Student: One aspartate on the target has a tyrosine, an isoleucine and an arginine of the antibody gathered around it. The target is the FAD assembly factor SdhE from Alphaproteobacteria: MDPRRKRLLFRANHMGMQETDLLLGGFANAFMADMSETLVDQFEALLKEGDNDLLNWITGKQEPPAALDNDLMKRLRAFKDNNLKP

The starting antibody Fv is: VH: QVQLVQSGAEVKKPGASVKVSCKASGYTFTFQVIHWVRQAPGQGLEWMGYIILSTGRTKYNEKFKGKATMTSDTSASTAYMELSSLRSDDTAVYYCARSEDIWSPGLDYWGQGTTVTVSS VL: DIVMTQSPSTLSASVGDRVTITCKASQSIRDLLAWYQQKPGKAPKLLISDASTLQSGVPSRFSGSGSGTEFTLTISSLQPDDFATYFCQQNLYFPLTFGQGTKLEIK

The two are predicted to dock like this:
């Protein structure tokens, strides 16, 4: 795994809120190594946003900005639905 | 234009192994995910797994772990799938198919298929 | 694993007919469903992605709809070239899974 992906994986696991660490960190642990550069770019753009905004978008409490309403957001929402339920 | 060309038909005896190749070519050699899909005679399609052509990283359908081994030769733009300990119920057409990413809307380019026949 | 169930298994229709094939997922796959056409001896061909997005070069008589667990493929006016087996496929969860297929035959 290249240095960029390692940095993003570390950041995703250290977002600061327990929920975002579990969601974004768990997602990155599962898929970061296999994603294309396009998906990695989309993931990096999400990590620049605040934790509360991210949770609201992923849970559907608010719609994301159009620039972040992409295929990665769909997959992250699916990851939450499948991996944060018992 | 992306094109996937597979190796030719194979006839094998039970217990043997077979290695199918899938060469990717075209005007654009971008990041590619190569999937393997099998179709037994008169049956539907079964996803076997994928390999990322550039890195050799794999994900298997659990059903085919131990039966199938996927590898790649990045310099030749070629994916391989080896089937071991062949049985008569491994008789099928094996397709390679491409997606742009692991999270793609679908498999947009398909190889022509490789028929593997296992008979005594 | 997500089970994809198609109906009918076989469909007979005449040139010019409107035909509908359905696909049901065992749990929600949102809109992440693809449709493929396969003619005898040929590889499958991607027709529709994301439940309703028509692939380039696919005739406009093909359309898809649905979300969640129920999806349809519609051919608005059947042509001789449309005889084939049609498969749906979910691509939200690994392993990727296909429906069992619907064979479309001309009467």
């Amino acid at each position: 795994m290249d240095p960029r992906r390692k940095r993003l994986l570390f950041r995703a696991n250290h977002m600061g809120m327990q929920e975002t660490d579990l969601l974004l960190g768990g997602f990155a642990n599962a898929f970061m190594a296999d994603m294309s550069e396009t998906l990695v770019d989309q993931f990096e753009a999400l990590l620049k946003e605040g934790d509360n905004d991210l949770l609201n978008w992923i849970t559907g409490k608010q719609e994301p900005p159009a620039a972040l309403d992409n295929d990665l957001m769909k997959r992250l929402r699916a990851f939450k639905d499948n991996n944060l339920k018992p | 234009q992306v094109q996937l060309v597979q190796s030719g038909a194979e006839v094998k005896k039970p217990g043997a192994s077979v290695k199918v190749s899938c060469k990717a070519s075209g005007y654009t050699f971008t990041f590619q995910v190569i999937h393997w899909v099998r179709q037994a005679p008169g049956q539907g399609l079964e996803w076997m797994g994928y390999i990322i052509l550039s890195t050799g990283r794999t994900k298997y359908n659990e059903k085919f772990k131990g039966k199938a081994t996927m590898t790649s030769d990045t310099s030749a733009s070629t994916a391989y799938m080896e089937l071991s300990s062949l049985r008569s119920d491994d008789t099928a057409v094996y397709y390679c198919a491409r997606s742009e990413d692991i999270w793609s809307p679908g498999l947009d380019y398909w190889g022509q298929g490789t028929t593997v026949t296992v008979s005594s | 694993d997500i089970v994809m169930t198609q109906s009918p298994s076989t469909l007979s229709a005449s040139v010019g007919d409107r035909v509908t094939i359905t696909c049901k997922a065992s749990q929600s796959i949102r809109d992440l469903l693809a449709w493929y056409q396969q003619k005898p001896g040929k590889a499958p061909k991607l027709l529709i992605s994301d439940a309703s997005t028509l692939q380039s070069g696919v005739p406009s008589r093909f359309s898809g709809s649905g979300s969640g667990t129920e999806f349809t493929l519609t051919i608005s006016s059947l042509q001789p070239d449309d005889f084939a087996t049609y498969f749906c496929q979910q691509n939200l969860y690994f392993p990727l899974t296909f429906g069992q297929g619907t064979k479309l035959e001309i009467k």

How should I read the swaps made to it?

Tutor: Every structure and outcome here is computed, not measured. Each step is compared with the template, the best design up to that point. HC and LC mark the antibody's heavy and light chains, each numbered sequentially, and residues with neither label belong to the target.

Student: Does HC Arg57Asn, in CDR-H2, undermine what the template already does well?

Tutor: Yes, it is predicted to undermine it severely. The arginine lies against the target's Ala33 and forms a salt bridge with Asp34, the aspartate you describe. With asparagine, no reliable binding pose emerges. A shorter, neutral side chain probably cannot replace that charge pairing. The template keeps its arginine.

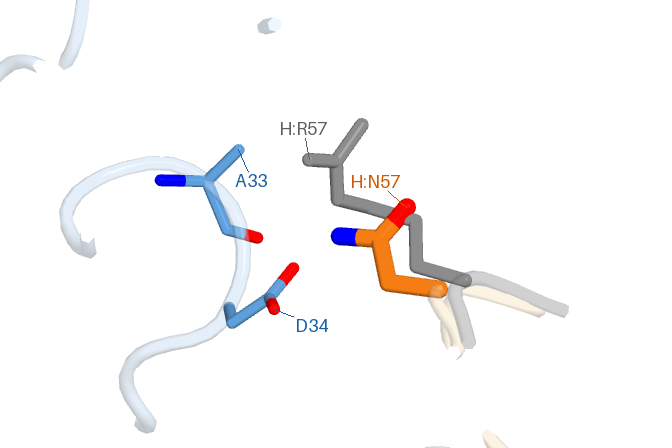
HC Arg57Asn overlaid on the template's pose, with the old side chain in gray, the new one in orange and target Ala33 and Asp34 in blue. These views use one predicted model apiece and draw its polar contacts as dashes; the text follows the consensus of the predictions, so the two can differ.

Student: Does LC Leu32Pro, in CDR-L1, do anything to binding at all?

Tutor: Not really, it is predicted to be neutral. The leucine only grazes the target's Lys74 and Arg75. Proline rests against Arg75, and LC Leu92 also picks up that residue, but these contacts bring no clear advantage, so the swap is not kept.

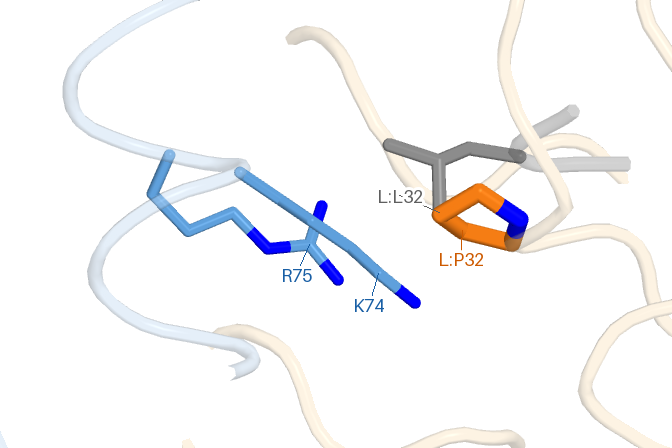
LC Leu32Pro beside target Lys74 and Arg75.

Student: Does the HC Trp103Phe + LC Leu32Phe variant hold on to the target more tightly?

Tutor: Seemingly yes, its modelled grip is firmer, and it becomes the template. In CDR-H3, tryptophan contacts the target's Phe31, Leu39 and Arg75. The smaller phenylalanine keeps those, reaches Phe27 and makes a backbone hydrogen bond to Arg75. LC Phe32 settles against Lys74 and Arg75, whose long carbon stems suit a flat ring, and HC Tyr50 gains packing against Asp34. Either swap, or both, could account for the gain.

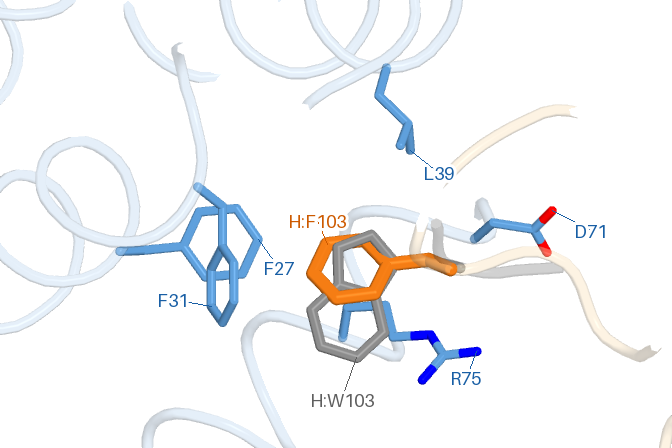
HC Trp103Phe among target Phe27, Phe31, Leu39 and Arg75.

Student: Can HC Phe103Tyr be regarded as beneficial for engaging the target?

Tutor: No, it is predicted to be highly detrimental, and phenylalanine stays. The variant cannot be placed on the target with confidence, so there are no new contacts to read. Tyrosine adds only a hydroxyl, which suggests that the greasy patch of target Phe27, Phe31 and Leu39 has no room or no partner for a polar tip.

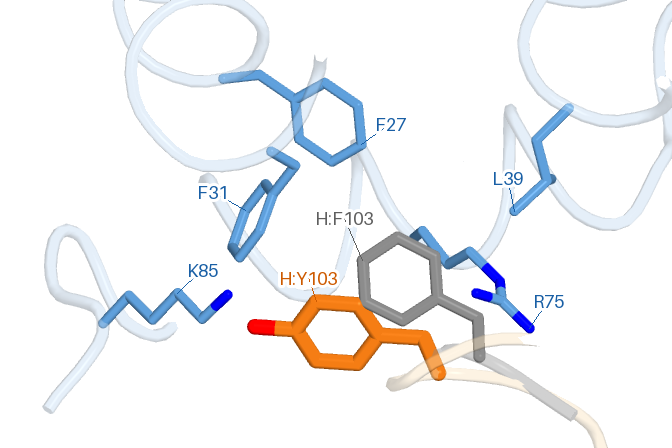
HC Phe103Tyr with target Phe27, Phe31, Leu39 and Arg75.

Student: Does HC Phe31Tyr, in CDR-H1, leave affinity intact?

Tutor: Predicted affinity actually increases, and the swap joins the template. The phenylalanine touches only the target's Ser36. Tyrosine spreads across Asp34, Met35 and Ser36 and hydrogen bonds to the Asp34 backbone. Here an added hydroxyl has a partner, which probably helps anchor the ring.

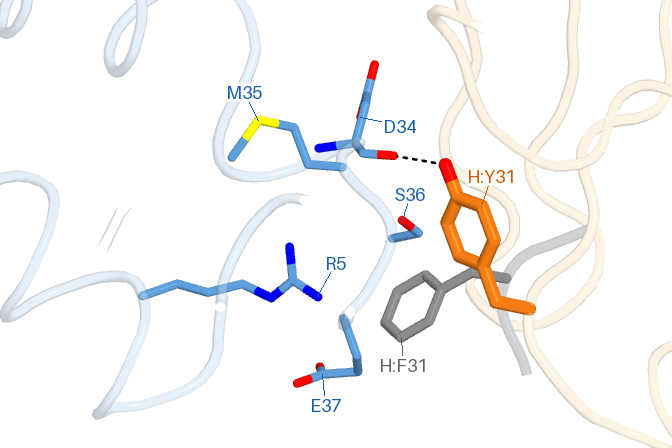
HC Phe31Tyr next to target Asp34, Met35 and Ser36.

Student: Does HC Tyr50Asn, in CDR-H2, undercut the template's strengths?

Tutor: Yes, computed binding is weaker, so tyrosine remains. It both hydrogen bonds to the target's Asp34 and leans against it, whereas asparagine makes no lasting contact, probably for lack of reach. The light chain loses ground too, as LC Leu92 leaves Ala78 and LC Phe94 leaves the target's Phe31.

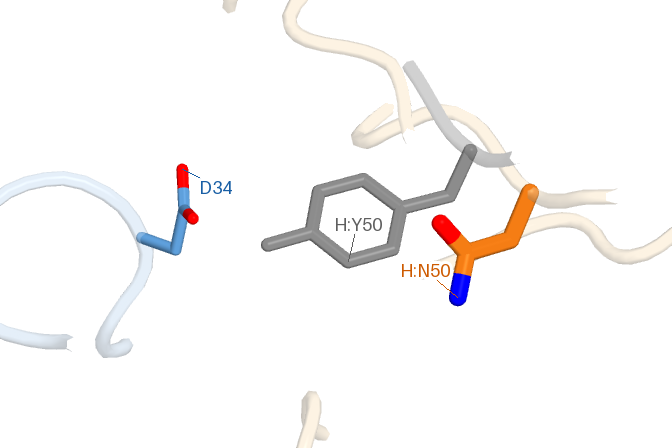
HC Tyr50Asn and target Asp34.

Student: Does HC Arg57Ser + HC Phe103Val have any effect on binding?

Tutor: Yes, it is expected to weaken it, and neither swap is kept. Serine hydrogen bonds to Asp34 but gives up the salt bridge and the Ala33 contact. Valine retains most of phenylalanine's contacts but falls short of Phe27. HC Asp101 gains packing and hydrogen bonds at Ser36, apparently too little to compensate. Either shortened side chain could be responsible.

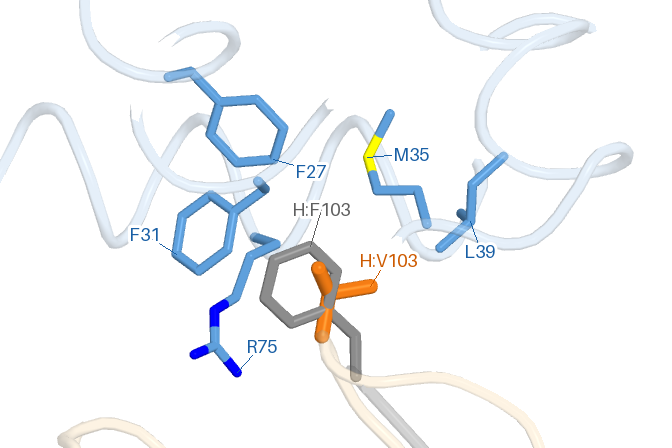
HC Phe103Val among target Phe27, Phe31, Leu39 and Arg75.

Student: Does HC Ile102Met + LC Tyr93Gly give a tighter hold?

Tutor: Seemingly not; the modelled grip stays similar and the template is unchanged. In CDR-H3, methionine covers the target's Phe31, Asp34 and Met35 just as isoleucine does. In CDR-L3, glycine drops tyrosine's hydrogen bond and packing with Asn82. LC Asn91 gains a hydrogen bond to Arg75, while LC Leu92 and LC Phe94 lose their packing. The Asn82 contact looks dispensable, though gains and losses may be cancelling.

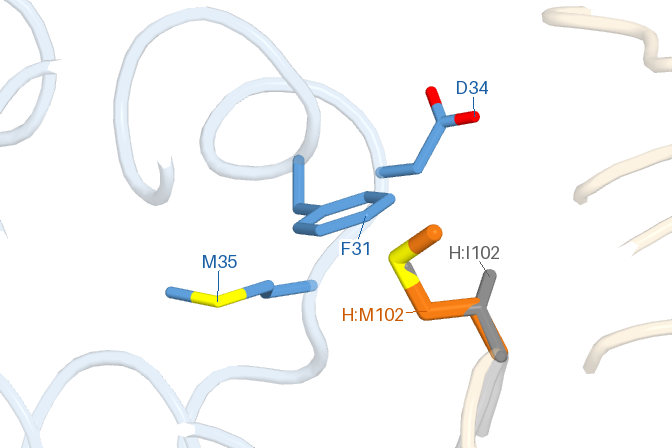
HC Ile102Met beside target Phe31, Asp34 and Met35.

Student: Would you call HC Phe103Glu beneficial for engagement?

Tutor: No, the prediction is strongly unfavorable, so it is set aside. Glutamate forms a salt bridge with Arg75 and still touches the target's Phe31, but it loses Phe27 and Leu39, and HC Tyr50 stops packing against Asp34. Placing a charge in a hydrophobic patch probably costs much more than the salt bridge returns.

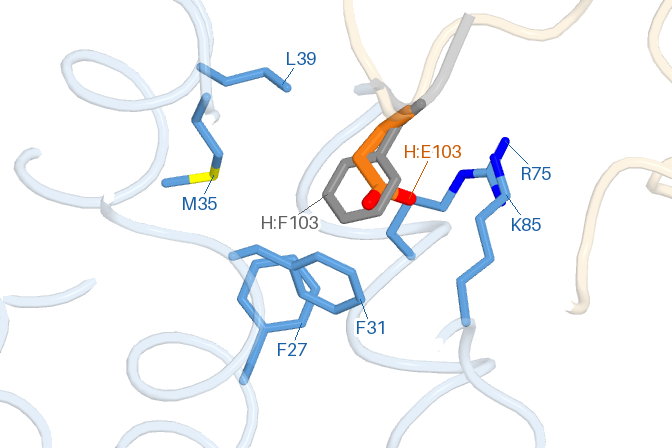
HC Phe103Glu with target Phe27, Phe31, Leu39 and Arg75.

Student: Is affinity left intact by LC Arg30Phe, in CDR-L1?

Tutor: Yes, predicted affinity is about the same, and the template retains arginine. Its salt bridge with the target's Asp81 disappears, and phenylalanine merely brushes Lys74 and Ala78. Elsewhere, HC Asp101 gains hydrogen bonds to Ser36. This salt bridge seems to matter much less than the one to Asp34.

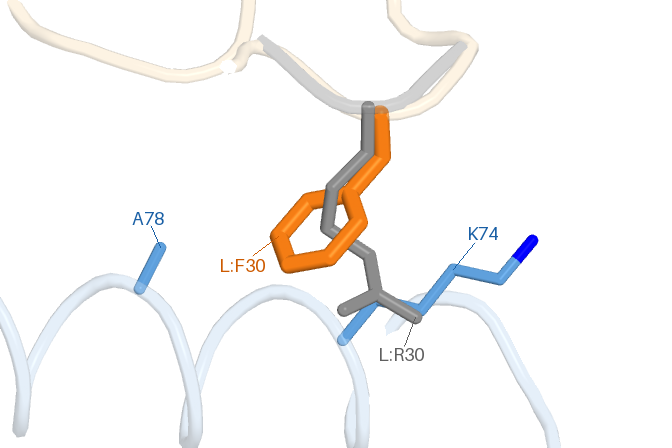
LC Arg30Phe near target Lys74 and Ala78, with the template overlaid on the variant's pose.

Student: Does HC Arg57Val + LC Phe32Gln undermine the template's hold?

Tutor: Yes, the predicted loss is large, and the pair is dropped. No trustworthy pose is found. Valine has no charge to offer Asp34, and glutamine removes the ring that lies on Lys74 and Arg75. The result fits the other replacements of HC Arg57, but the glutamine's share cannot be separated out.

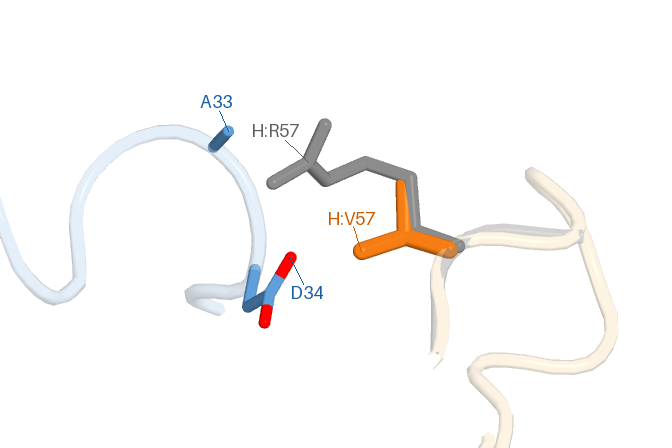
HC Arg57Val overlaid on the template's pose beside target Ala33 and Asp34.

Student: Does HC Tyr50His + LC Phe32Glu change binding at all?

Tutor: Yes, it weakens computed binding, so the template stands. Histidine loses tyrosine's hold on Asp34, and LC Phe94 slips off the target's Phe31, both as with asparagine there. Glutamate trades ring packing for salt bridges with Lys74 and Arg75, but also approaches the target's negatively charged Asp71. That repulsion may offset the bridges, although losing the tyrosine could be explanation enough.

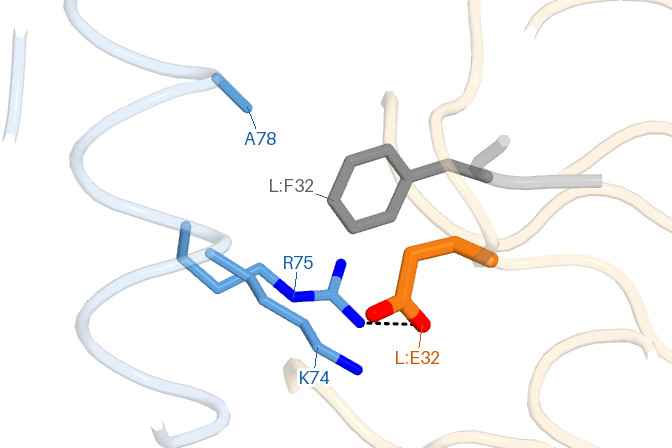
LC Phe32Glu beside target Lys74, Arg75 and Ala78.

Student: Does the HC Phe103Leu + LC Tyr93Asn variant grip the target more tightly?

Tutor: Seemingly yes, by prediction, and both swaps enter the template. Leucine keeps the contacts with the target's Phe27, Phe31, Leu39 and Arg75, including the backbone hydrogen bond, so that patch does not require a ring. Asparagine only skims Asn82, where tyrosine makes a hydrogen bond, and LC Leu92 leaves Ala78. Meanwhile HC Asp101 gains contact with Met35 and hydrogen bonds to Ser36. CDR-H3 may sit better, but the contacts do not clearly explain the gain, and neither swap can claim it alone.

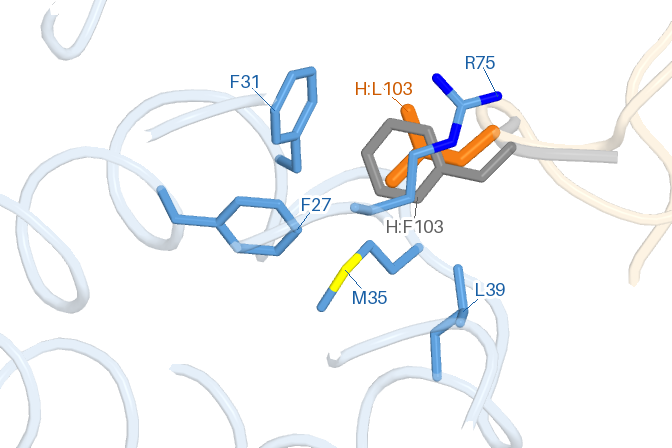
HC Phe103Leu among target Phe27, Phe31, Met35, Leu39 and Arg75.

Student: Can HC Asp101Met + LC Gln27Ser be counted as beneficial?

Tutor: No, it is predicted to be very detrimental and is not adopted. The variant has no dependable pose. In CDR-H3, the aspartate nestles against Met35, Ser36 and Leu39 and hydrogen bonds to both the side chain and backbone of Ser36, bonds that methionine is ill suited to make. LC Gln27, in CDR-L1, has no stable target contact, so the heavy-chain swap is the likelier cause, though it is not isolated.

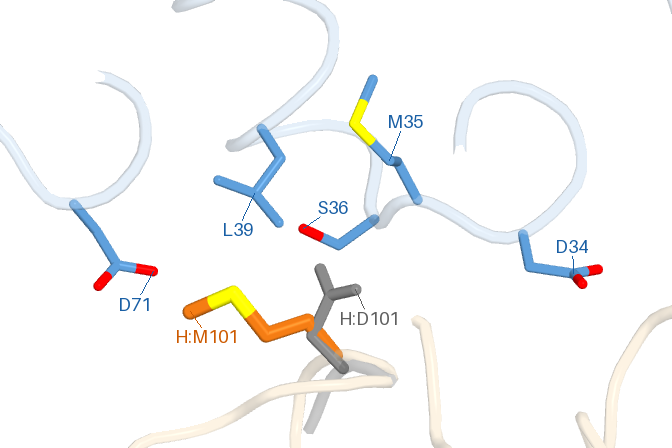
HC Asp101Met with target Asp34, Met35, Ser36 and Leu39.

Student: Does HC Ile52Lys + LC Arg30Glu leave affinity intact?

Tutor: No, predicted affinity drops sharply, and the template keeps both residues. In CDR-H2, lysine touches Asp34 as isoleucine does and even bonds to its backbone, but it brings a positive charge near the target's Arg5. HC Tyr31 loses its own bond to that backbone, along with its packing on Asp34 and Met35, so lysine may be displacing it. Glutamate gives up the Asp81 salt bridge and hardly meets the target. New packing elsewhere does not rescue the pair, and either swap may contribute.

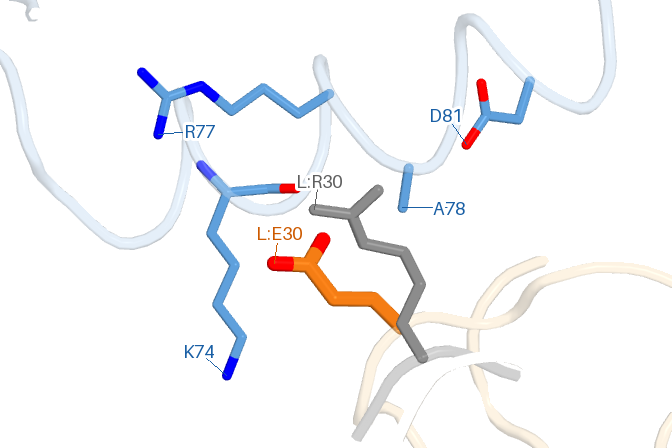
LC Arg30Glu near target Lys74, Arg77, Ala78 and Asp81.

Student: Does HC Leu103Asp + LC Arg30Asn undermine what the template does well?

Tutor: Yes, it is expected to undermine it badly, and it is not carried forward. No convincing pose results. Aspartate puts a short, charged side chain where leucine meets the hydrophobic patch, and asparagine cannot form the Asp81 salt bridge. Since HC Phe103Glu alone is very costly and LC Arg30Phe is neutral, the aspartate is the stronger suspect.

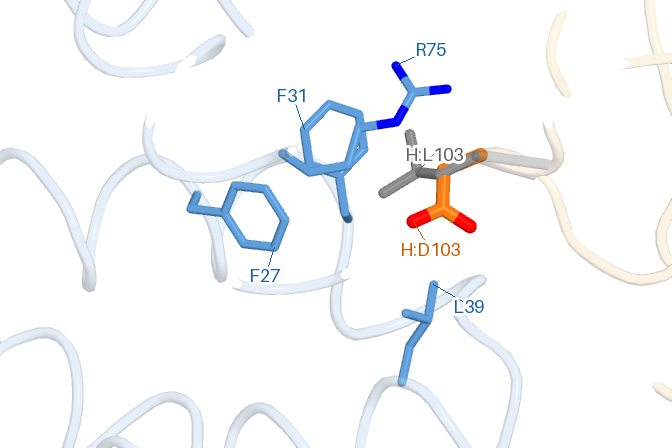
HC Leu103Asp overlaid on the template's pose among target Phe27, Phe31, Leu39 and Arg75.

Student: Which design comes out best overall?

Tutor: The one carrying HC Phe31Tyr + HC Trp103Leu + LC Leu32Phe + LC Tyr93Asn relative to the start. It is predicted to bind far better than the starting design, with a confidently modelled interface. Its sequence is: VH: QVQLVQSGAEVKKPGASVKVSCKASGYTFTYQVIHWVRQAPGQGLEWMGYIILSTGRTKYNEKFKGKATMTSDTSASTAYMELSSLRSDDTAVYYCARSEDILSPGLDYWGQGTTVTVSS VL: DIVMTQSPSTLSASVGDRVTITCKASQSIRDFLAWYQQKPGKAPKLLISDASTLQSGVPSRFSGSGSGTEFTLTISSLQPDDFATYFCQQNLNFPLTFGQGTKLEIK

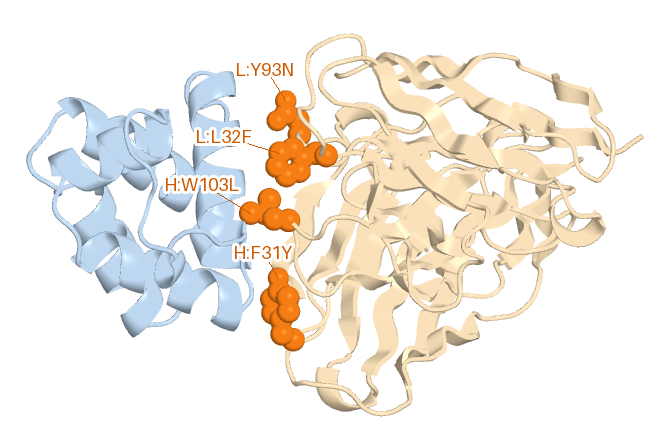
The whole final complex, with the target in pale blue, the antibody in pale orange and side chains that differ from the start as orange spheres.

Student: So what does this target want from a binder?

Tutor: The predictions favor surrounding the target's Asp34 with a positive charge from HC Arg57, a hydrogen bond from HC Tyr50, nonpolar packing from HC Ile52 and a bond to its backbone from HC Tyr31. Nearby, HC Asp101 supplies hydrogen bonds to Ser36. At HC 103 they favor a hydrophobic side chain, leucine or phenylalanine, that spans the target's Phe27, Phe31 and Leu39. In the best design, LC Phe32 lays a ring across Lys74 and Arg75, while LC Asp31 and LC Asp50 pair with Lys74, though neither aspartate is varied.

LC 93 looks tolerant, HC 102 appears to accept methionine, and LC 30 accepts phenylalanine. The predictions argue against a hydroxyl or an acid at HC 103 and against shorter replacements for HC Arg57 or HC Tyr50. Less certainly, because those swaps come paired, they disfavor losing HC Asp101 or placing lysine at HC 52. They also give no reason to trade hydrophobic packing for a new salt bridge.